# A nanobody against a polymerase beta nucleotidyltransferase domain, change by change

We start with a nanobody modelled against a bacterial polymerase beta nucleotidyltransferase domain-containing protein.

The target: MRIELIDKIKKVLSENEHIIFAYLFGSFMKSEIYNDIDIAVYCNEPLENPFEVTSDLKMALSEATGLYPDFFDITLINYSLKSDRADSLLILYEIFNGFLLLDRNPHLRTSLIEKISLQLREIEGILKEVFA

The starting design: QVKLEESGGGSVQTGGSLRLTCAASGRTLDNYAVGWFRQAPGKEREFVSGIDWDGSSTGYADSVKGRFTISRDNAKNTVDLQMNSLKPEDTAIYYCAAVDIAYGLSFSGSLAYWGQGTQVTVSS

Folding the sequences together gives this model.
Amino acid sequence: MRIELIDKIKKVLSENEHIIFAYLFGSFMKSEIYNDIDIAVYCNEPLENPFEVTSDLKMALSEATGLYPDFFDITLINYSLKSDRADSLLILYEIFNGFLLLDRNPHLRTSLIEKISLQLREIEGILKEVFA
Amino acid sequence: QVKLEESGGGSVQTGGSLRLTCAASGRTLDNYAVGWFRQAPGKEREFVSGIDWDGSSTGYADSVKGRFTISRDNAKNTVDLQMNSLKPEDTAIYYCAAVDIAYGLSFSGSLAYWGQGTQVTVSS
Repeated sequence: MRIELIDKIKKVLSENEHIIFAYLFGSFMKSEIYNDIDIAVYCNEPLENPFEVTSDLKMALSEATGLYPDFFDITLINYSLKSDRADSLLILYEIFNGFLLLDRNPHLRTSLIEKISLQLREIEGILKEVFA
Repeated sequence: QVKLEESGGGSVQTGGSLRLTCAASGRTLDNYAVGWFRQAPGKEREFVSGIDWDGSSTGYADSVKGRFTISRDNAKNTVDLQMNSLKPEDTAIYYCAAVDIAYGLSFSGSLAYWGQGTQVTVSS
């Protein structure tokens, strides 16, 4: 059931050589009733055609699970990880607190998490200074 | 924040051409990836074409490759879809959508902005 669905998702993701790590996040993590499945992916660079990566994953997940392709919300996070904006950091924080589906480079992944954590603490510090 | 409006839809015969325009207001599309999607009656909405924030990467669904061309004009704050060699199967409501790349590339999430759609009808 839910475990079998996650196993099918993991299998599909593992078959895509471009994906370095992936997380399950969003409402699927928070509720037994959900209308979509949110999956964040980080891919190897350079990204030649990011739109095809997302589309291909939706189709592969649909074939493996029997769910419609648009039931899967695939978020490619390579660009957001390069941003220093506070709103991108909050979204990345939610993603990295999700469920790890695939990890081909644990050192890279943990280094990115540490970077995001430090950036969030810096913003918290600035807000305390401005509003104290 | 970003408000999107599609234009350029209409009726055309098989083999004809149309040019759709997605015009943005409220904010510039400088940091936005833009996609075109379409939905035919009784079918799911499907991806048609996409373009990244600087135009360096584009994508097309297999069904439209070689016939459709996506482009952007940051000075006009628009993204266009040139549709050539149109077929009856291209009949649908066409939507543009924009997502700030800092949030990740995802058009299905609540952070994507969507236009109201424009009808394209291709008759035989």

Numbering runs sequentially along each chain, without an antibody scheme. The binder leans mainly on CDR3. Its L105 lies against target P50, F51 and L76, and its F107 and framework F47 also meet target F51. Binder S106, S108 and G109 hydrogen-bond to a polar patch formed by target K58 and D73. Binder W53 rests on target Y79, while binder D100 and K65 form salt bridges with target R85 and E52, respectively.

Every structure and outcome here comes from prediction, with nothing measured. We compare each variant with the reference, the best design so far.

## A102L + G104D

A102L + G104D gives a far poorer predicted binder. In the reference, binder A102 sits against target R85, and G104 skims target T75, L76 and S80. The variant cannot be placed reliably, and we cannot separate the effect of the larger leucine from that of the charged aspartate.

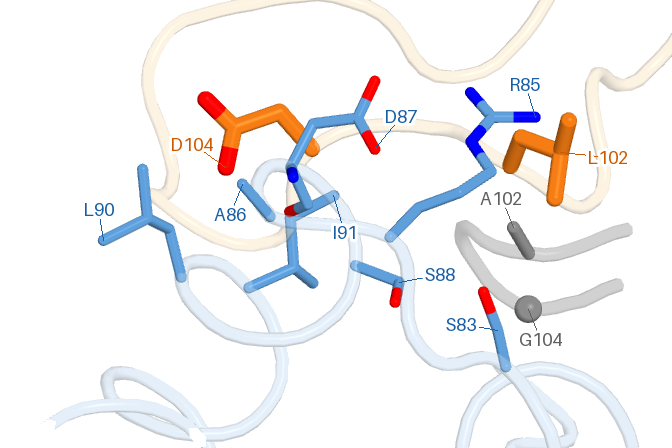
A102L + G104D laid onto the reference pose, with old side chains gray, new ones orange, and target residues including R85, D87 and I91 blue. These views use one predicted model apiece and draw its polar contacts as dashes; only those that persist from model to model count as bonds in the text.

## A33L

With A33L, in CDR1, we get a much poorer predicted binder. The alanine only grazes target F51, and with leucine no dependable pose emerges. Leucine usually suits an aromatic neighbour, so the trouble may be space.

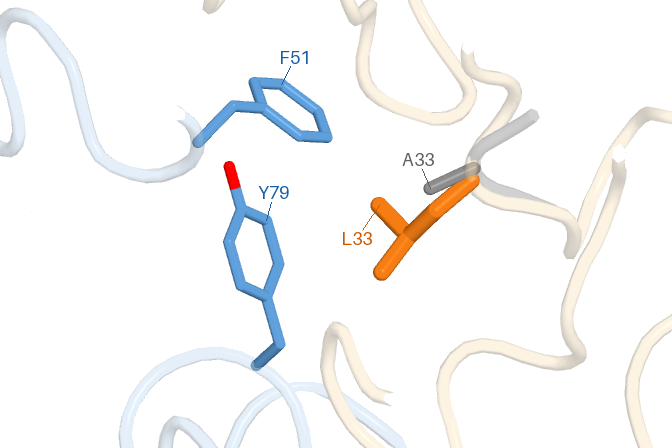
A33L beside target F51 and Y79.

## G109E

G109E leaves predicted binding about the same. This CDR3 glycine hydrogen-bonds through its backbone to target D73, whereas glutamate finds no lasting partner. A new backbone bond between binder G104 and target L76 may offset the loss. We keep the glycine.

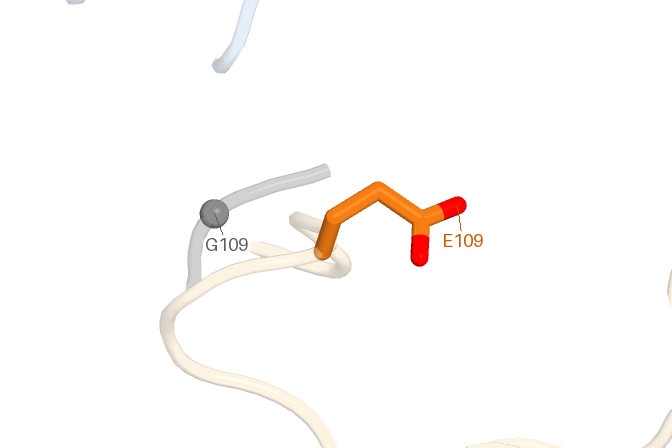
G109E, with the old binder laid onto the new pose and no target residue near enough to draw.

## S57G

S57G, in CDR2, is a comparable predicted binder and is not adopted. Serine brushes target L47, P50 and F51, and glycine brushes only F51. The side chain apparently contributes little here.

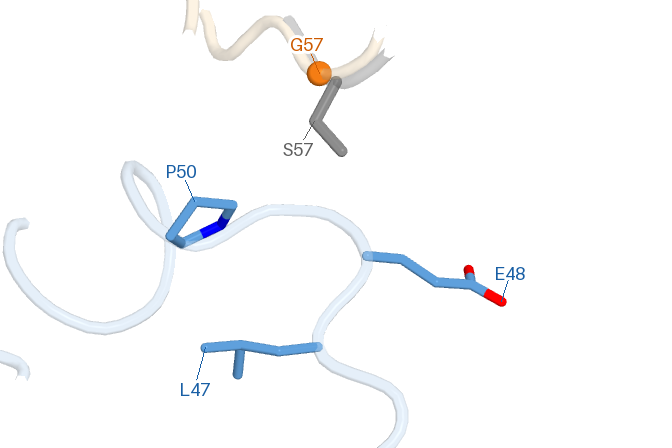
S57G near target L47, E48 and P50.

## G104T

G104T makes a far poorer predicted binder, with no trustworthy pose. The binder's glycine lies beside the target strand carrying T75 and L76. A branched side chain may not fit there, or the loop may need backbone angles that favor glycine.

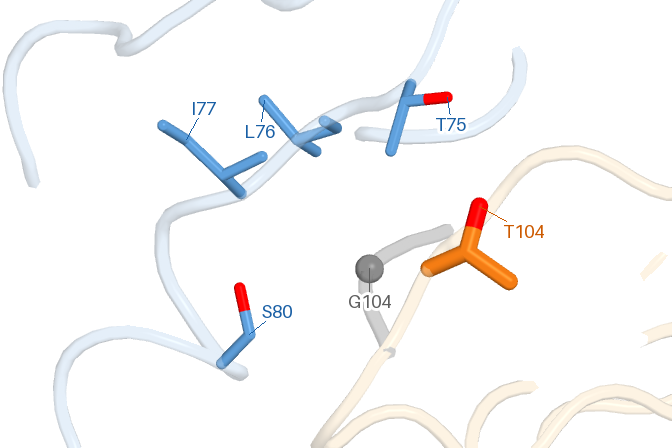
G104T laid onto the reference pose by target T75, L76, I77 and S80.

## I51F + G104L

The pair I51F + G104L is a much poorer predicted binder. Binder I51, in CDR2, has only marginal contact with target F51, and the variant has no reliable placement. The result fits a need for glycine at binder position 104, though the new phenylalanine could also contribute.

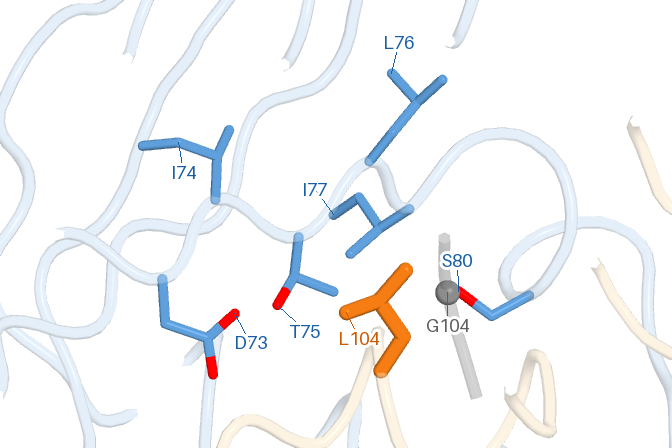
G104L laid onto the reference pose along target D73 to I77 and S80.

## W53Y + S108N

W53Y + S108N yields a better predicted binder and becomes the reference. Binder position 53 gives up its packing against target Y79. At binder 108, asparagine keeps serine's hydrogen bond to target K58 and adds one to D70, as suits a longer side chain that can both donate and accept. The backbone of binder Y60 also gains a bond to target E52. The amide is a tempting explanation, but neither change is tested alone.

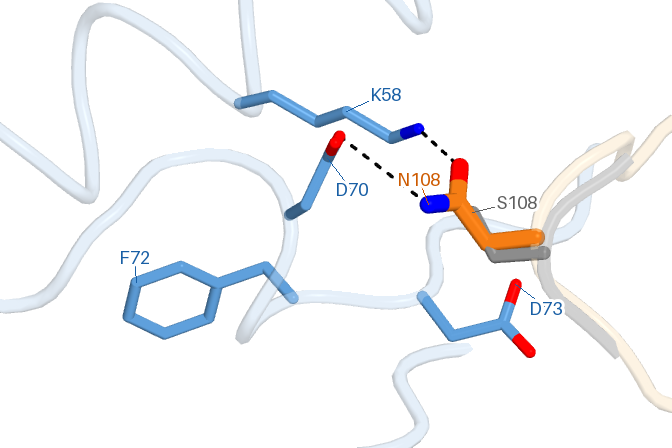
S108N among target K58, D70, F72 and D73.

## G50Y + S57L

G50Y + S57L produces a far poorer predicted binder. Both small CDR2 residues lightly touch target F51, and the serine also P50. With both enlarged, no convincing complex forms, perhaps because they crowd that target helix.

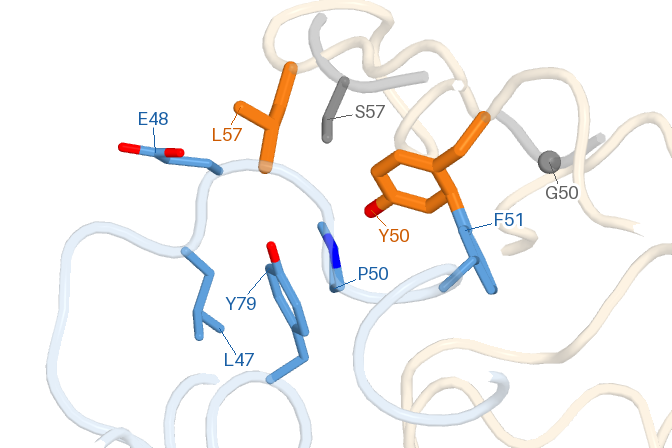
G50Y + S57L near target L47, P50, F51 and Y79.

## F107W

As a predicted binder, F107W is about level with the reference. Either ring lies against target F51, while the backbone bond to target L76 shifts from binder L105 to G104. The larger aromatic seems tolerated without benefit, so phenylalanine stays.

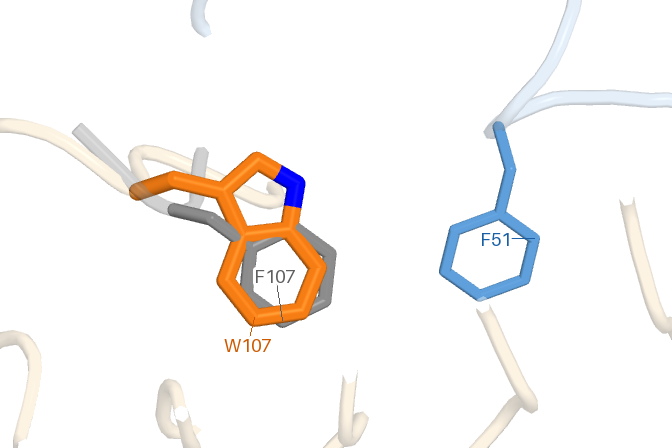
F107W against target F51.

## G50A

G50A is a far poorer predicted binder, from one added methyl group. Alanine presses on target F51, which glycine hardly reaches. Meanwhile, binder A102 and S106 lose their packing with target R85 and T75. Those losses also occur harmlessly with F107W, so the contacts do not explain the drop, though a tight fit around target F51 is plausible.

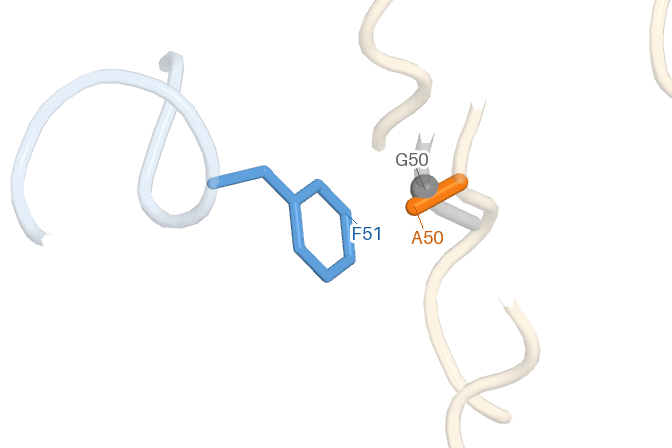
G50A next to target F51.

## A102P

A102P gives us a better predicted binder, and we carry it forward. Alanine rests against target R85. Proline reaches R85, D87 and S88, and its backbone hydrogen-bonds to target S80. The backbone bond to target L76 passes from binder L105 to G104. Proline's ring may both broaden the contact and hold CDR3 in a useful shape.

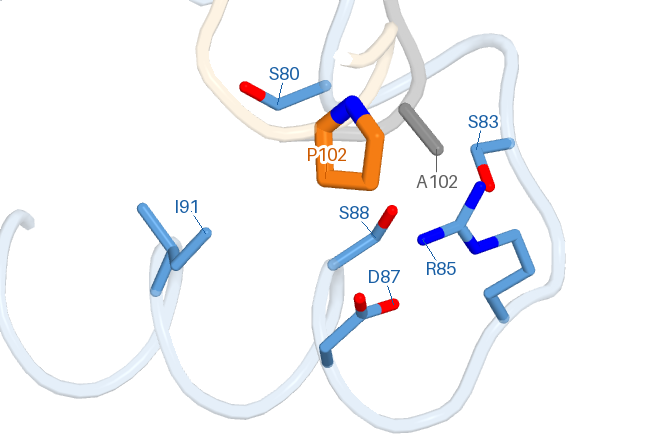
A102P with target S80, R85, D87, S88 and I91.

## G59M

G59M, in CDR2, is a much poorer predicted binder. The glycine sits just within reach of target F51 and E52. With methionine the placement is uncertain, leaving no contacts to tell us why.

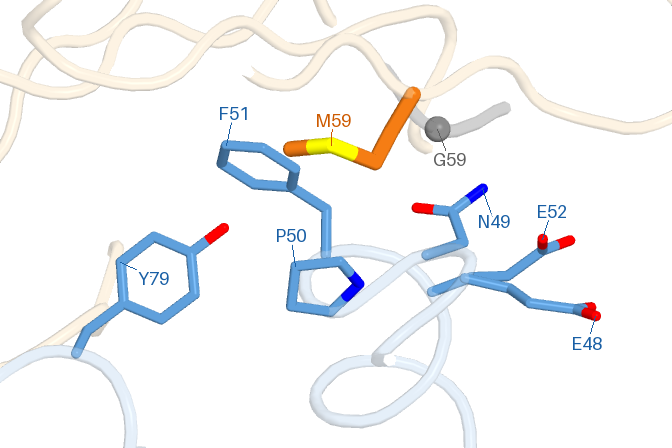
G59M near target E48 to E52 and Y79.

## N108W

With N108W, the design becomes a far poorer predicted binder. The binder's asparagine hydrogen-bonds to target K58 and D70, and through its backbone to D73. The tryptophan variant has no dependable pose. Its bulky ring probably neither fits this polar patch nor replaces the amide's bonds.

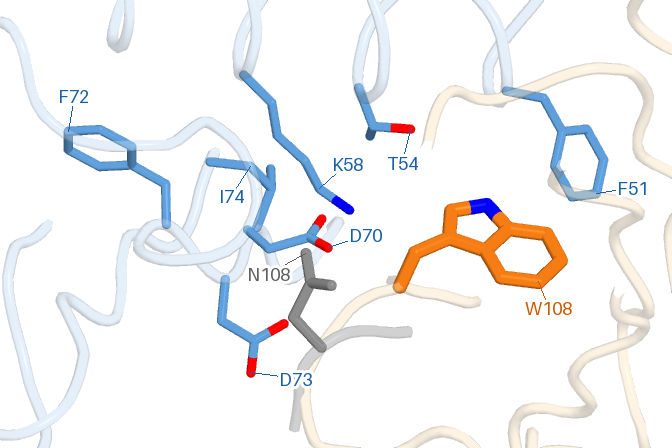
N108W laid onto the reference pose near target K58, D70, F72 and D73.

## Y103G

Y103G makes a better predicted binder and is our new reference. Tyrosine lies against target I91, whereas glycine merely grazes target T75. Its neighbours gain, however: binder I101 now packs against target Y79 and S80, and binder L105 against target L76. Some contacts go, including a salt bridge from binder R45 to target D70. Removing the ring may let CDR3 settle more closely.

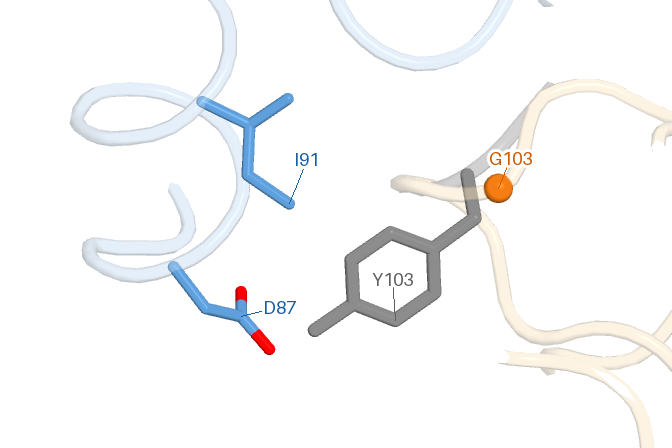
Y103G with target D87 and I91.

## G50N + I101T

G50N + I101T is a much poorer predicted binder and cannot be docked with confidence. One change adds a side chain near target F51, and the other puts a smaller, more polar residue where isoleucine meets target Y79 and S80. Given G50A, the first could be enough, so the effect of I101T remains unknown.

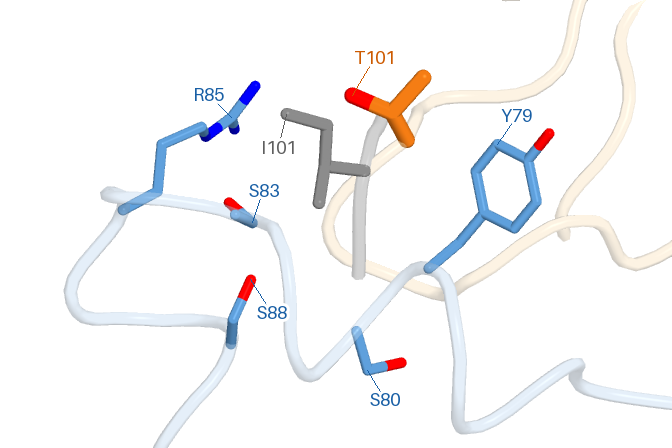
I101T near target Y79, S80, R85 and S88.

## G59Y

G59Y comes out as a similar predicted binder, and we retain glycine. Where glycine skims target F51, tyrosine spreads over target E48, N49, P50 and F51. The salt bridge from binder K65 to target E52 disappears, possibly cancelling the gain. Size alone therefore seems not to explain G59M, although that change was made on an earlier reference.

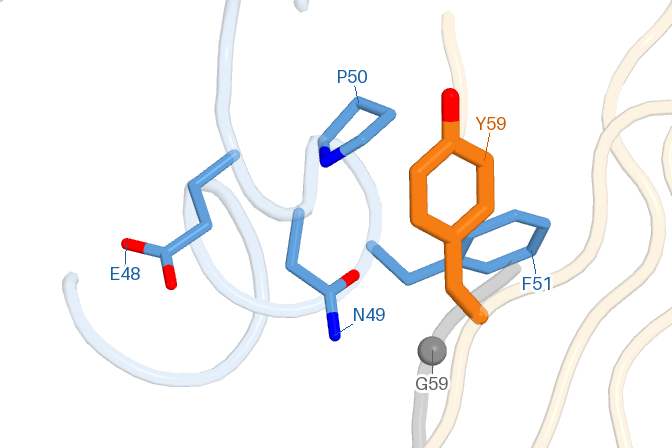
G59Y with target E48, N49, P50 and F51.

## N108E

N108E leaves us with a far poorer predicted binder. In this reference, asparagine hydrogen-bonds to target K58 and D73 and to the backbone of D70 and F72. Glutamate forms a salt bridge with target K58 but brings its negative charge close to D70. Binder D52 and I101 also lose contacts with target Y79. Repulsion and the missing hydrogen-bond donor probably outweigh the salt bridge.

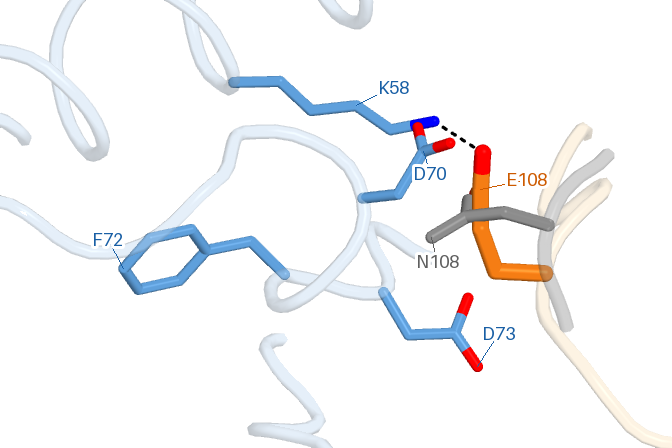
N108E among target K58, D70, F72 and D73.

## L105M

L105M is a poorer predicted binder. Leucine contacts target P50, F51, L76 and Y79. Methionine keeps all but P50, and binder D52 loses its hydrogen bond and packing with target Y79. Branched leucine seems to fill this hydrophobic site better than a flexible, unbranched chain.

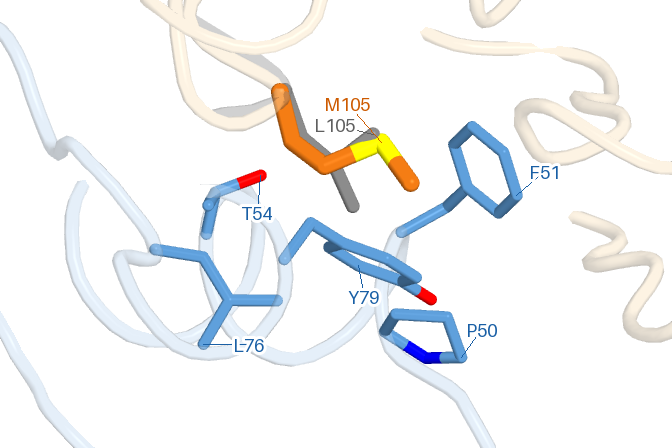
L105M amid target P50, F51, T54, L76 and Y79.

## The design with W53Y + S108N + A102P + Y103G

The best design overall carries W53Y + S108N + A102P + Y103G. It is a far better predicted binder than the start, with a confidently modelled interface.

Its sequence: QVKLEESGGGSVQTGGSLRLTCAASGRTLDNYAVGWFRQAPGKEREFVSGIDYDGSSTGYADSVKGRFTISRDNAKNTVDLQMNSLKPEDTAIYYCAAVDIPGGLSFNGSLAYWGQGTQVTVSS

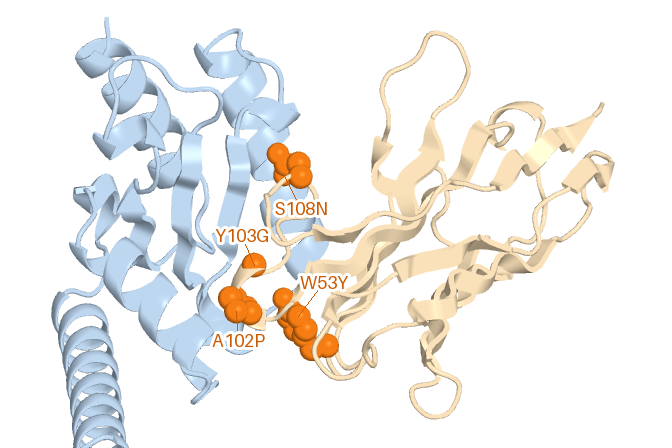
The whole final complex, with the target pale blue, the binder pale orange and side chains that differ from the start as orange spheres.

So what does this target want? The predictions favor a hydrophobic center, with leucine at binder 105 against target P50, F51, L76 and Y79, and aromatic rings at binder 47 and 107 against target F51. Binder D52, Y53 and I101 gather around target Y79. For the patch around target K58, D70 and D73, they favor asparagine at binder 108, a neutral donor and acceptor, over bulky tryptophan or negative glutamate.

Within CDR3, they favor proline at 102 against target D87, S88 and I91, followed by glycines at 103 and 104, the latter bonding backbone to backbone with target L76. Salt bridges from binder D100 to target R85 and from binder K65 to target E52 complete the modelled interface, though neither is tested directly.

The main thing to avoid is added bulk at binder positions 33, 50 and 104. These small residues make little side-chain contact, yet every variant that enlarges one is predicted to bind far more poorly.